# A nanobody against uridine kinase from Paenibacillus

The site on Paenibacillus uridine kinase posed a problem of mixed chemistry. Its helices and loops displayed nonpolar side chains beside acidic and basic ones, so a binder had to cover a greasy surface while accommodating the nearby charges.

Target sequence: MIMHAKPIIVGIAGGSGSGKTTWCDRLAQSIPDLPIKIIHEDHYYFRTRMTSSAPYTDKVYEDFNHPDSIDFPKMMEDLLRAANDAETEVVLVEGILVLAHPPLREWLDLKLYVECQADERIVRRIDRFMKKGFDYQDIVTEYVDIVRHRHDEFVEPSKWHADLILNGSGDPDKSVRVVQEWIKQALRSRKSFETVRDFNGKR

Starting nanobody: EVQLVESGGGLVQAGGSLGLSCSASGLTFPPLQYGWYRQAPGKQREFVARILSESFTKYADTVKGRFTISRDNAKNTVYLQMNSLKPEDTAVYYCSSYDYFGEQYWGQGTLVTVSS

In silico complex, binder last:
Amino acid sequence: MIMHAKPIIVGIAGGSGSGKTTWCDRLAQSIPDLPIKIIHEDHYYFRTRMTSSAPYTDKVYEDFNHPDSIDFPKMMEDLLRAANDAETEVVLVEGILVLAHPPLREWLDLKLYVECQADERIVRRIDRFMKKGFDYQDIVTEYVDIVRHRHDEFVEPSKWHADLILNGSGDPDKSVRVVQEWIKQALRSRKSFETVRDFNGKR
Amino acid sequence: EVQLVESGGGLVQAGGSLGLSCSASGLTFPPLQYGWYRQAPGKQREFVARILSESFTKYADTVKGRFTISRDNAKNTVYLQMNSLKPEDTAVYYCSSYDYFGEQYWGQGTLVTVSS
């Protein structure tokens, strides 16, 4: 039995404050006529929060940036559900660890890493978290004590799995357009491959 | 302790067919996904096929249309049906899976030899 065309699955990673979420939203908005589902990694923290001692201090933190804090099996079940929805043509999977988890990474048709220098990322992170009402000293101390070390350990090395490394500091419009066109071509190719004509050539 | 054990390898004539299986044991939860890889003498291990569900599979270009991956979740078993075999399909075939926490496990491999 011939299966229906699977969606194109795009992974979008990058450090906290890299601009990956903005870039993902711009891509989704650029193709309003395509049925797109977005899976956000940060919706998949375990309810019982993982805690860790900071690598170089005695302070204990909720360790949101460690891979073990993410319920990847549940995230992959939701990916399967999205991929089996006949109406869905594109699935975007967005998060800091999307390229750091091999079982998930193996299903991505395109792997993107939004690069942004650490000093710019921390400035953006401070601004965002203060607007949410967090204390400046708590934001900075957590970043220095644990967040940057988790980034260096798990997030930064994962960029070498990416097919494209994107400029998170610049205007996203051209890179979004490049990926948008790649998706359109990939969708056309999959629909053509499913035609009976391809299998009717029985060699 | 998680163990993957392949079986079904052997000698087959070009154009023939062979079915491989791989049983997973020592698991607290059923594997979410399985994969098949192969390694010919003197070459690096290469991807062959992977399965998340019966409706969600991926194949290497060199085997598309000839190989079919399937799974039986009740038996914690993955299968690889290989049709229209060619001498270049000769390799040791390994199954792979991940545990609940994303650690990858490998079988010991089963040899497939395609003659002539």
């Amino acid at each position: 039995m011939i299966m229906h065309a699977k969606p194109i699955i795009v992974g979008i990673a990058g450090g906290s404050g890299s601009g990956k979420t903005t870039w993902c939203d711009r891509l989704a908005q650029s193709i309003p006529d395509l049925p797109i589902k977005i899976i956000h990694e940060d919706h998949y923290y375990f309810r019982t929060r993982m805690t860790s001692s900071a690598p170089y201090t005695d302070k204990v933190y909720e360790d949101f940036n460690h891979p073990d804090s993410i319920d990847f099996p549940k995230m992959m079940e939701d990916l399967l559900r999205a991929a089996n929805d006949a109406e869905t043509e594109v699935v975007l999977v967005e998060g800091i660890l999307v390229l750091a988890h091999p079982p998930l990474r193996e299903w991505l048709d395109l792997k993107l890493y939004v690069e942004c220098q650490a000093d710019e990322r921390i400035v953006r992170r401070i601004d965002r978290f203060m607007k949410k009402g967090f204390d400046y000293q708590d934001i900075v101390t957590e970043y220095v004590d644990i967040v940057r070390h988790r980034h260096d350990e798990f997030v930064e090395p994962s960029k070498w799995h990416a097919d494209l490394i994107l400029n998170g500091s610049g205007d996203p419009d051209k890179s979004v357009r490049v990926v948008q066109e790649w998706i359109k071509q990939a969708l056309r190719s999959r629909k053509s491959f499913e035609t009976v004509r391809d299998f009717n050539g029985k060699r | 302790e998680v163990q993957l054990v392949e079986s079904g390898g052997g000698l087959v004539q070009a154009g023939g067919s062979l079915g491989l299986s791989c049983s997973a044991s020592g698991l607290t939860f059923p594997p979410l996904q399985y994969g098949w890889y192969r390694q010919a003498p003197g070459k690096q291990r290469e991807f062959v096929a992977r399965i998340l569900s019966e409706s969600f599979t991926k194949y290497a270009d060199t085997v598309k249309g000839r190989f079919t991956i399937s799974r039986d979740n009740a038996k914690n078993t993955v299968y690889l049906q290989m049709n229209s075999l060619k001498p270049e399909d000769t390799a040791v075939y390994y199954c792979s899976s991940y545990d609940y926490f994303g650690e990858q496990y490998w079988g010991q491999g089963t040899l497939v030899t395609v003659s002539s």

Structures and outcomes were all computed, and no statement about binding was checked by experiment. Residues were numbered sequentially along each chain, without an antibody numbering scheme. Each mutant was made from the incumbent, the best design up to that point, and compared with it.

## The binding loops around the target's prolines and Glu106

The first mutation changed tyrosine 100 to glutamine in CDR3, where the ring had rested on the target's Pro73. The mutant ranked higher and became the incumbent. Gln100 still lay against Pro73, and the binder's Leu52, Phe56 and Phe101 gained contacts with the target's Met76, Leu79 and Asp68, respectively. Removing the bulky ring may have let the loops settle more comfortably.

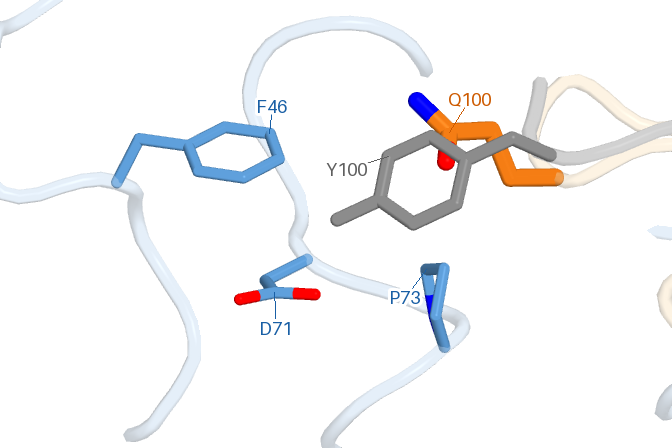
Tyrosine 100 to glutamine near the target's Phe46, Asp71 and Pro73, with the old side chain in gray, the new one in orange and target residues in blue. Here and below, any dashes link polar atoms that lie close in one sampled model; the text follows the consensus of the predictions, so the two can differ.

Changing arginine 50 to asparagine altered a CDR2 residue that packed against the target's Glu106 and Trp107 and held Glu106 by a salt bridge and a hydrogen bond to its backbone. This was predicted to impair binding severely. No reliable placement emerged, probably because a short, neutral amide could replace neither the reach nor the charge of arginine.

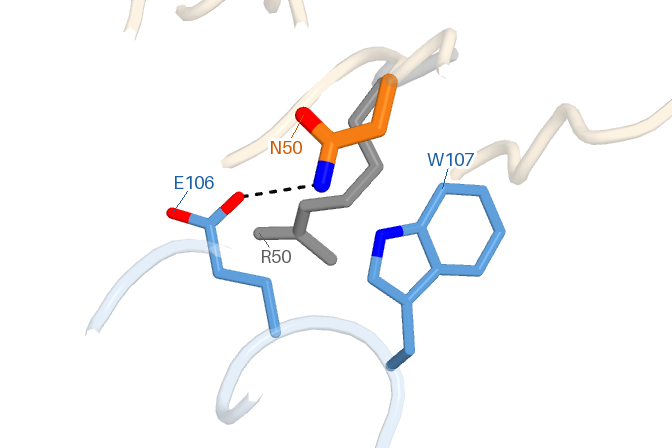
Arginine 50 to asparagine, with the target's Glu106 and Trp107.

One mutant combined leucine 32 to threonine in CDR1 with tyrosine 98 to leucine in CDR3. Leu32 had touched the target's Met76 and Pro103, while Tyr98 had covered Pro102, Pro103 and Glu106 and hydrogen-bonded to the last. The pair ranked far lower, with no dependable pose. Lost nonpolar packing or the missing hydroxyl could have been responsible, but the two mutations could not be separated.

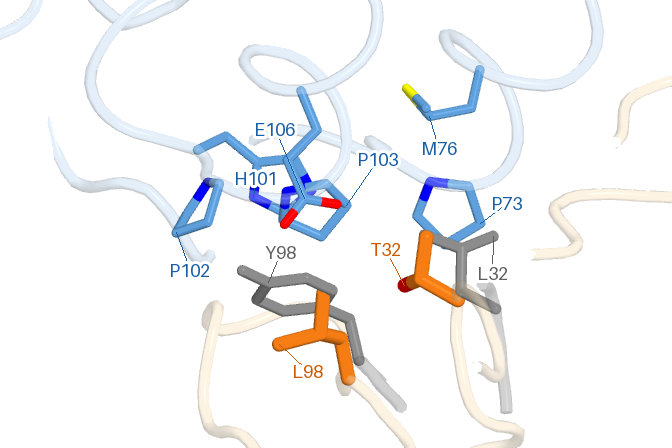
Leucine 32 to threonine and tyrosine 98 to leucine, near the target's Met76, Pro102, Pro103 and Glu106.

Changing glutamine 100 to serine shortened the side chain lying on the target's Pro73. The ranking was essentially unchanged, and the incumbent stayed. Serine only grazed Pro73, and elsewhere the binder gained a contact with Leu80 while losing others with Met76, Leu79 and Pro103. Close packing at position 100 appeared dispensable.

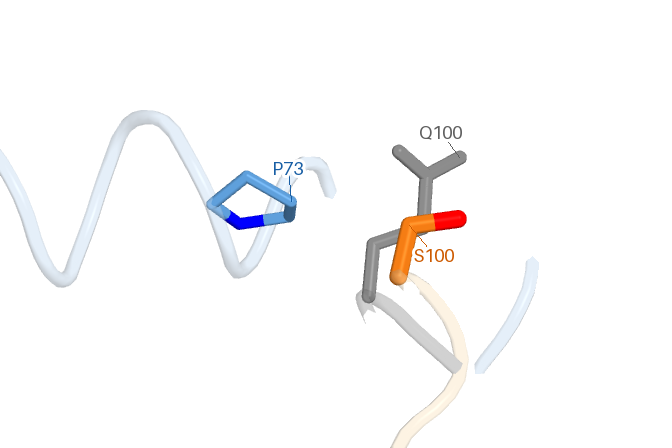
Glutamine 100 to serine, beside the target's Pro73.

The mutation of glycine 102 to glutamate affected a CDR3 residue that had just brushed the target's His101, Pro102 and Pro103. By the model, this mutant was much less likely to bind, and its position on the target was uncertain. A charged side chain may not have fitted beside the prolines, or the loop may have needed the backbone freedom of glycine.

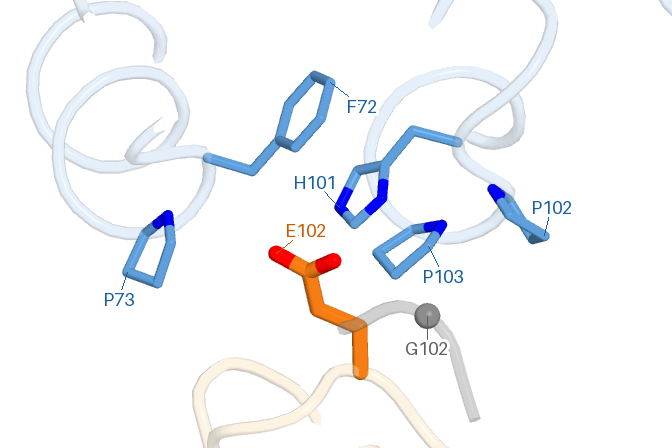
Glycine 102 to glutamate, near the target's His101, Pro102 and Pro103.

## The surface around the target's Trp107

In CDR2, isoleucine 51 to tryptophan was paired with lysine 58 to tyrosine. Ile51 had made only marginal contact with the target's Trp107, whereas Lys58 had packed against it. The double mutant ranked far below the incumbent and could not be placed with confidence. Added aromatic bulk or the lost positive charge might have explained this, although neither mutation was tested alone.

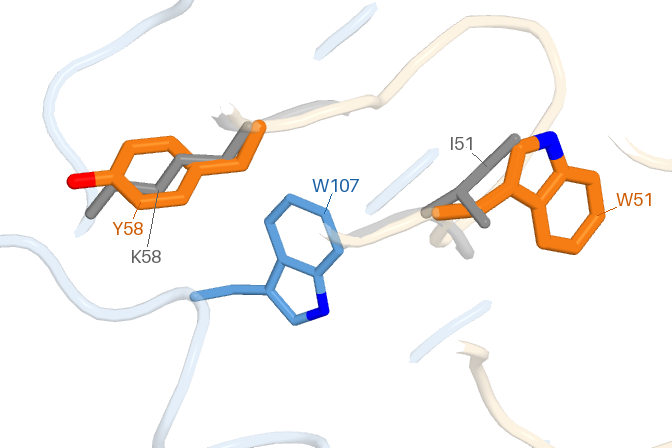
Isoleucine 51 to tryptophan and lysine 58 to tyrosine, overlaid on the incumbent's pose beside the target's Trp107.

Changing lysine 58 to glycine removed that side chain from the target's Trp107 altogether. Predicted binding was greatly impaired, and no convincing complex formed. The position probably needed a long side chain against the indole ring, perhaps a positive one, although glycine could also have loosened the backbone.

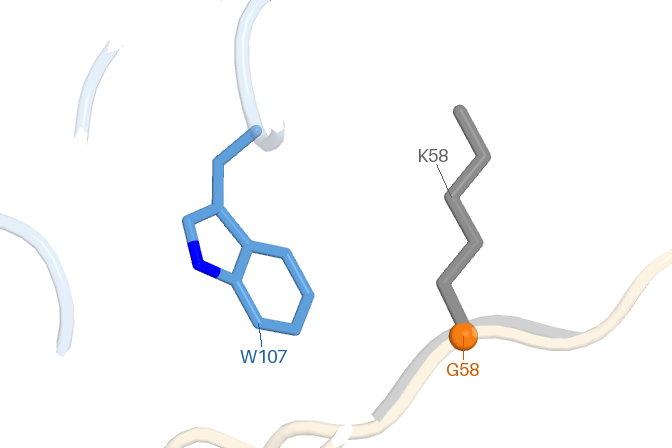
Lysine 58 to glycine, overlaid on the incumbent's pose with the target's Trp107.

A single mutation, tyrosine 98 to valine, replaced the CDR3 ring that spanned the target's Pro102, Pro103 and Glu106. It ranked far lower and left the pose unresolved. Valine lacked both a flat face for the prolines and a hydroxyl for Glu106, a likely shortcoming of the earlier leucine as well.

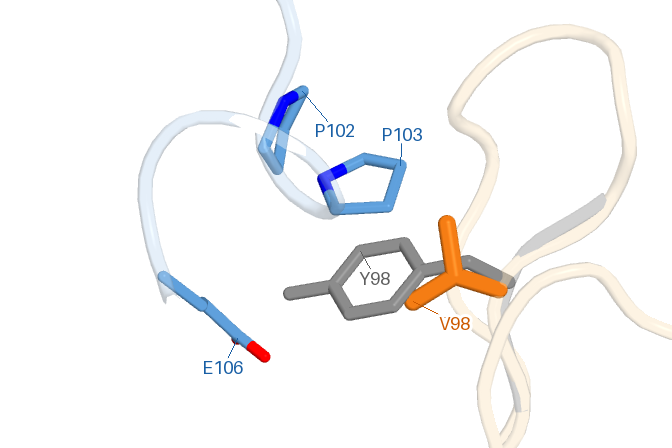
Tyrosine 98 to valine, overlaid on the incumbent's pose near the target's Pro102, Pro103 and Glu106.

The change of leucine 52 to proline involved a CDR2 residue in contact with the target's Met76 and Trp107. The model judged binding far less likely and found no credible arrangement. Proline probably gave up nonpolar reach and may have distorted the loop.

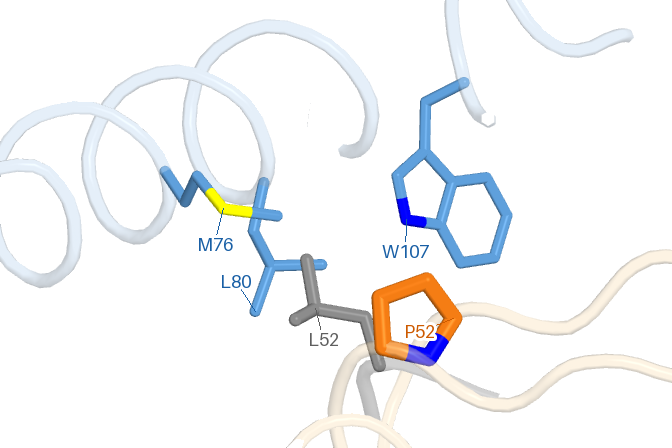
Leucine 52 to proline, overlaid on the incumbent's pose among the target's Met76, Leu80 and Trp107.

Phenylalanine 29 to serine in CDR1 accompanied lysine 58 to arginine in CDR2. Phe29 had no persistent target contact, and Lys58 lay on the target's Trp107. Together they were predicted to improve binding, and both were carried forward. Arg58 kept the Trp107 contact and formed a salt bridge with Asp109, despite approaching the target's like-charged Lys6. Ser29 made no lasting contact. Elsewhere, packing was gained on Leu80 and lost on Pro73, Leu79 and Pro103. The salt bridge was a plausible cause, but an indirect effect of Ser29 could not be excluded.

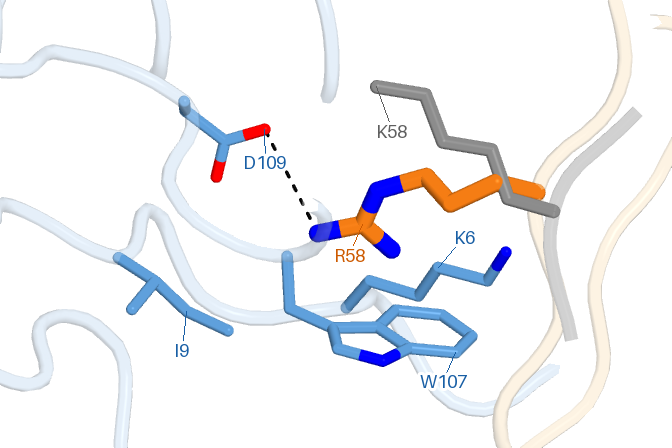
Lysine 58 to arginine, with the target's Lys6, Ile9, Trp107 and Asp109.

## The center and flanks of the interface

Changing glutamine 100 to tyrosine restored the starting residue where glutamine now scarcely reached the target's Pro73. The mutant ranked lower. Tyrosine packed on Pro73 again, but the binder's Leu32 lost contact with Pro73 and its Leu52 with Leu80. The ring seemed to make its own contact at the expense of others.

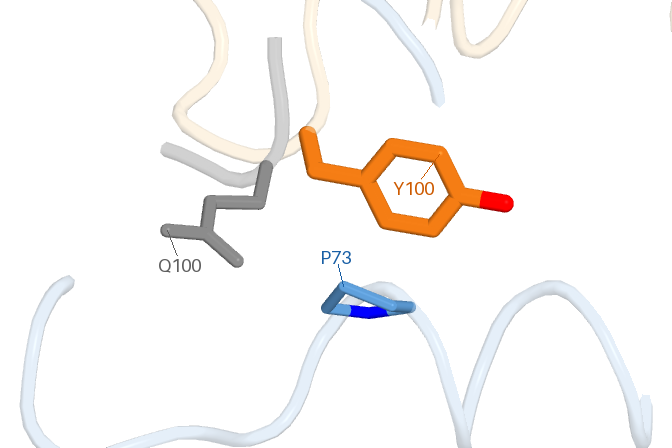
Glutamine 100 to tyrosine, beside the target's Pro73.

The mutation of arginine 50 to histidine revisited the residue that packed on the target's Trp107 and was salt-bridged to Glu106. The result ranked far lower. His50 still touched both residues, and the binder's Gln33 gained a hydrogen bond to the backbone of Pro103, but the salt bridge and the hydrogen bond to the Glu106 backbone disappeared. As with asparagine, a shorter and largely neutral side chain apparently could not satisfy Glu106.

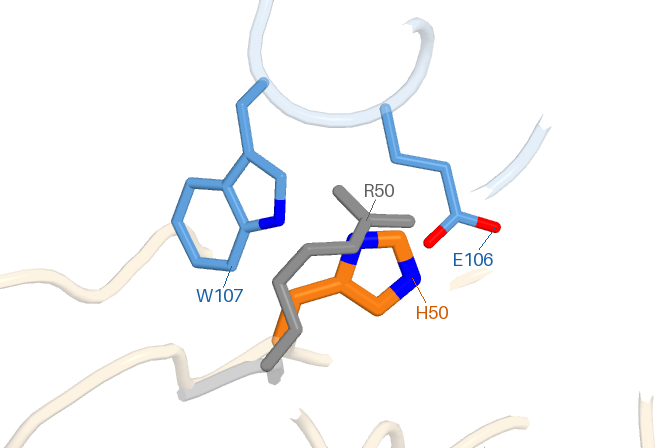
Arginine 50 to histidine, with the target's Glu106 and Trp107.

Changing serine 53 to tryptophan enlarged a CDR2 residue resting on the target's Leu80. The mutant was less likely to bind, by the model. Trp53 reached Glu77 as well as Leu80, but the binder's Leu52 lost its Leu80 contact and Ser55 its hydrogen bond to Asn84. The indole may have pushed the loop away from this helix.

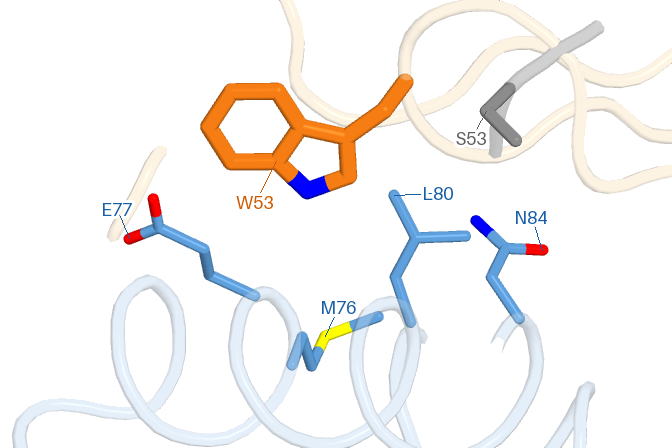
Serine 53 to tryptophan, near the target's Met76, Glu77, Leu80 and Asn84.

Also in CDR2, phenylalanine 56 to methionine replaced a ring set among the target's Ile9, Leu80, Ala83 and Trp107. This mutant ranked higher and took over as the incumbent. Met56 retained all those contacts except Ile9. Its flexible chain may have fitted the nonpolar hollow better than a rigid ring.

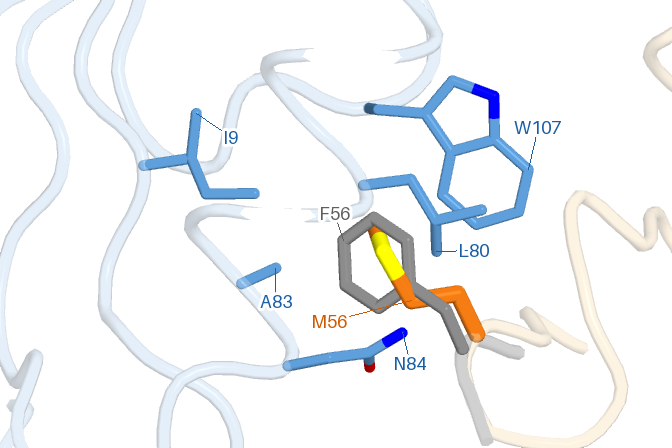
Phenylalanine 56 to methionine, among the target's Ile9, Leu80, Ala83, Asn84 and Trp107.

In CDR3, phenylalanine 101 to lysine changed a residue packed on the target's Asp68. The mutation was predicted to improve binding and was kept. Lys101 only skimmed Asp68 and His101. The binder's Leu32 regained Pro103, and Arg50 and Ser55 gained backbone-mediated hydrogen bonds with Glu106 and Lys6, respectively, while Leu52 lost Leu80. A positive charge may have suited the acidic neighbor, but no salt bridge appeared, and the local contacts did not explain the gain.

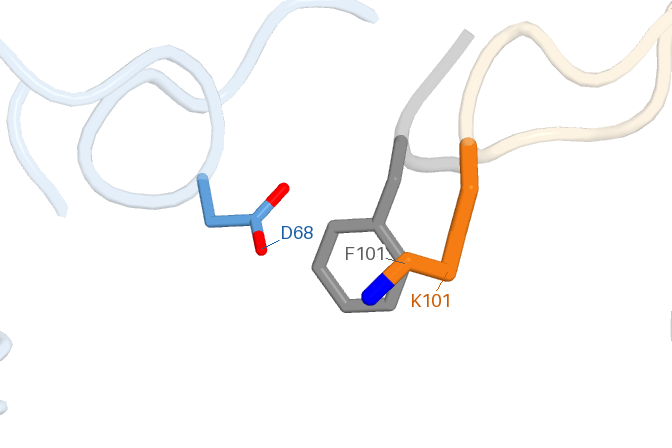
Phenylalanine 101 to lysine, beside the target's Asp68.

## What the target wanted from a binder

The best design carried Ser29, Met56, Arg58, Gln100 and Lys101. It ranked far above the start and had a confidently predicted interface.

Final nanobody: EVQLVESGGGLVQAGGSLGLSCSASGLTSPPLQYGWYRQAPGKQREFVARILSESMTRYADTVKGRFTISRDNAKNTVYLQMNSLKPEDTAVYYCSSYDQKGEQYWGQGTLVTVSS

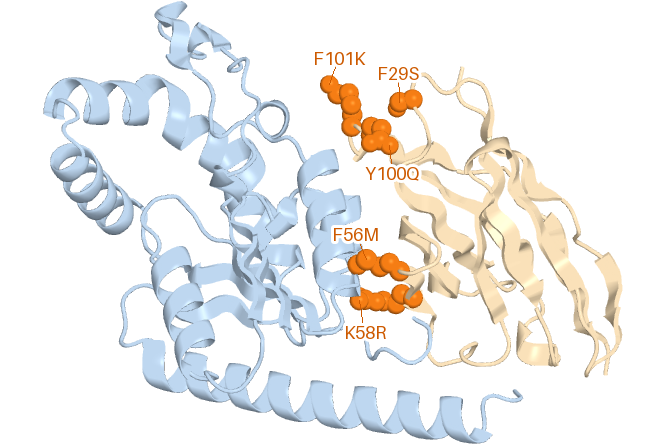
The final complex, with the target in pale blue, the binder in pale orange and the side chains that differ from the start as orange spheres.

The predictions favored an interface centered on the target's Glu106 and Trp107. The binder's Arg50 supplied a long, positive side chain for Glu106, and Tyr98 supplied a hydroxyl for Glu106 and a ring for the adjacent prolines. Gln33, which was never varied, hydrogen-bonded to both central residues. Position 58 did best with a long, basic residue along Trp107, and arginine also reached Asp109. Nonpolar Leu32, Leu52 and Met56 covered the patch formed by the target's Met76, Leu79, Leu80, Ala83, Pro103 and Trp107.

At the edges, the predictions favored small residues at binder positions 53 and 102, a modest polar residue at 100, and lysine over phenylalanine at 101. They disfavored shortening Arg50, Tyr98 or residue 58, placing proline at 52 or glutamate at 102, and using large aromatic rings at 53 or 100, where added local contact came with losses elsewhere.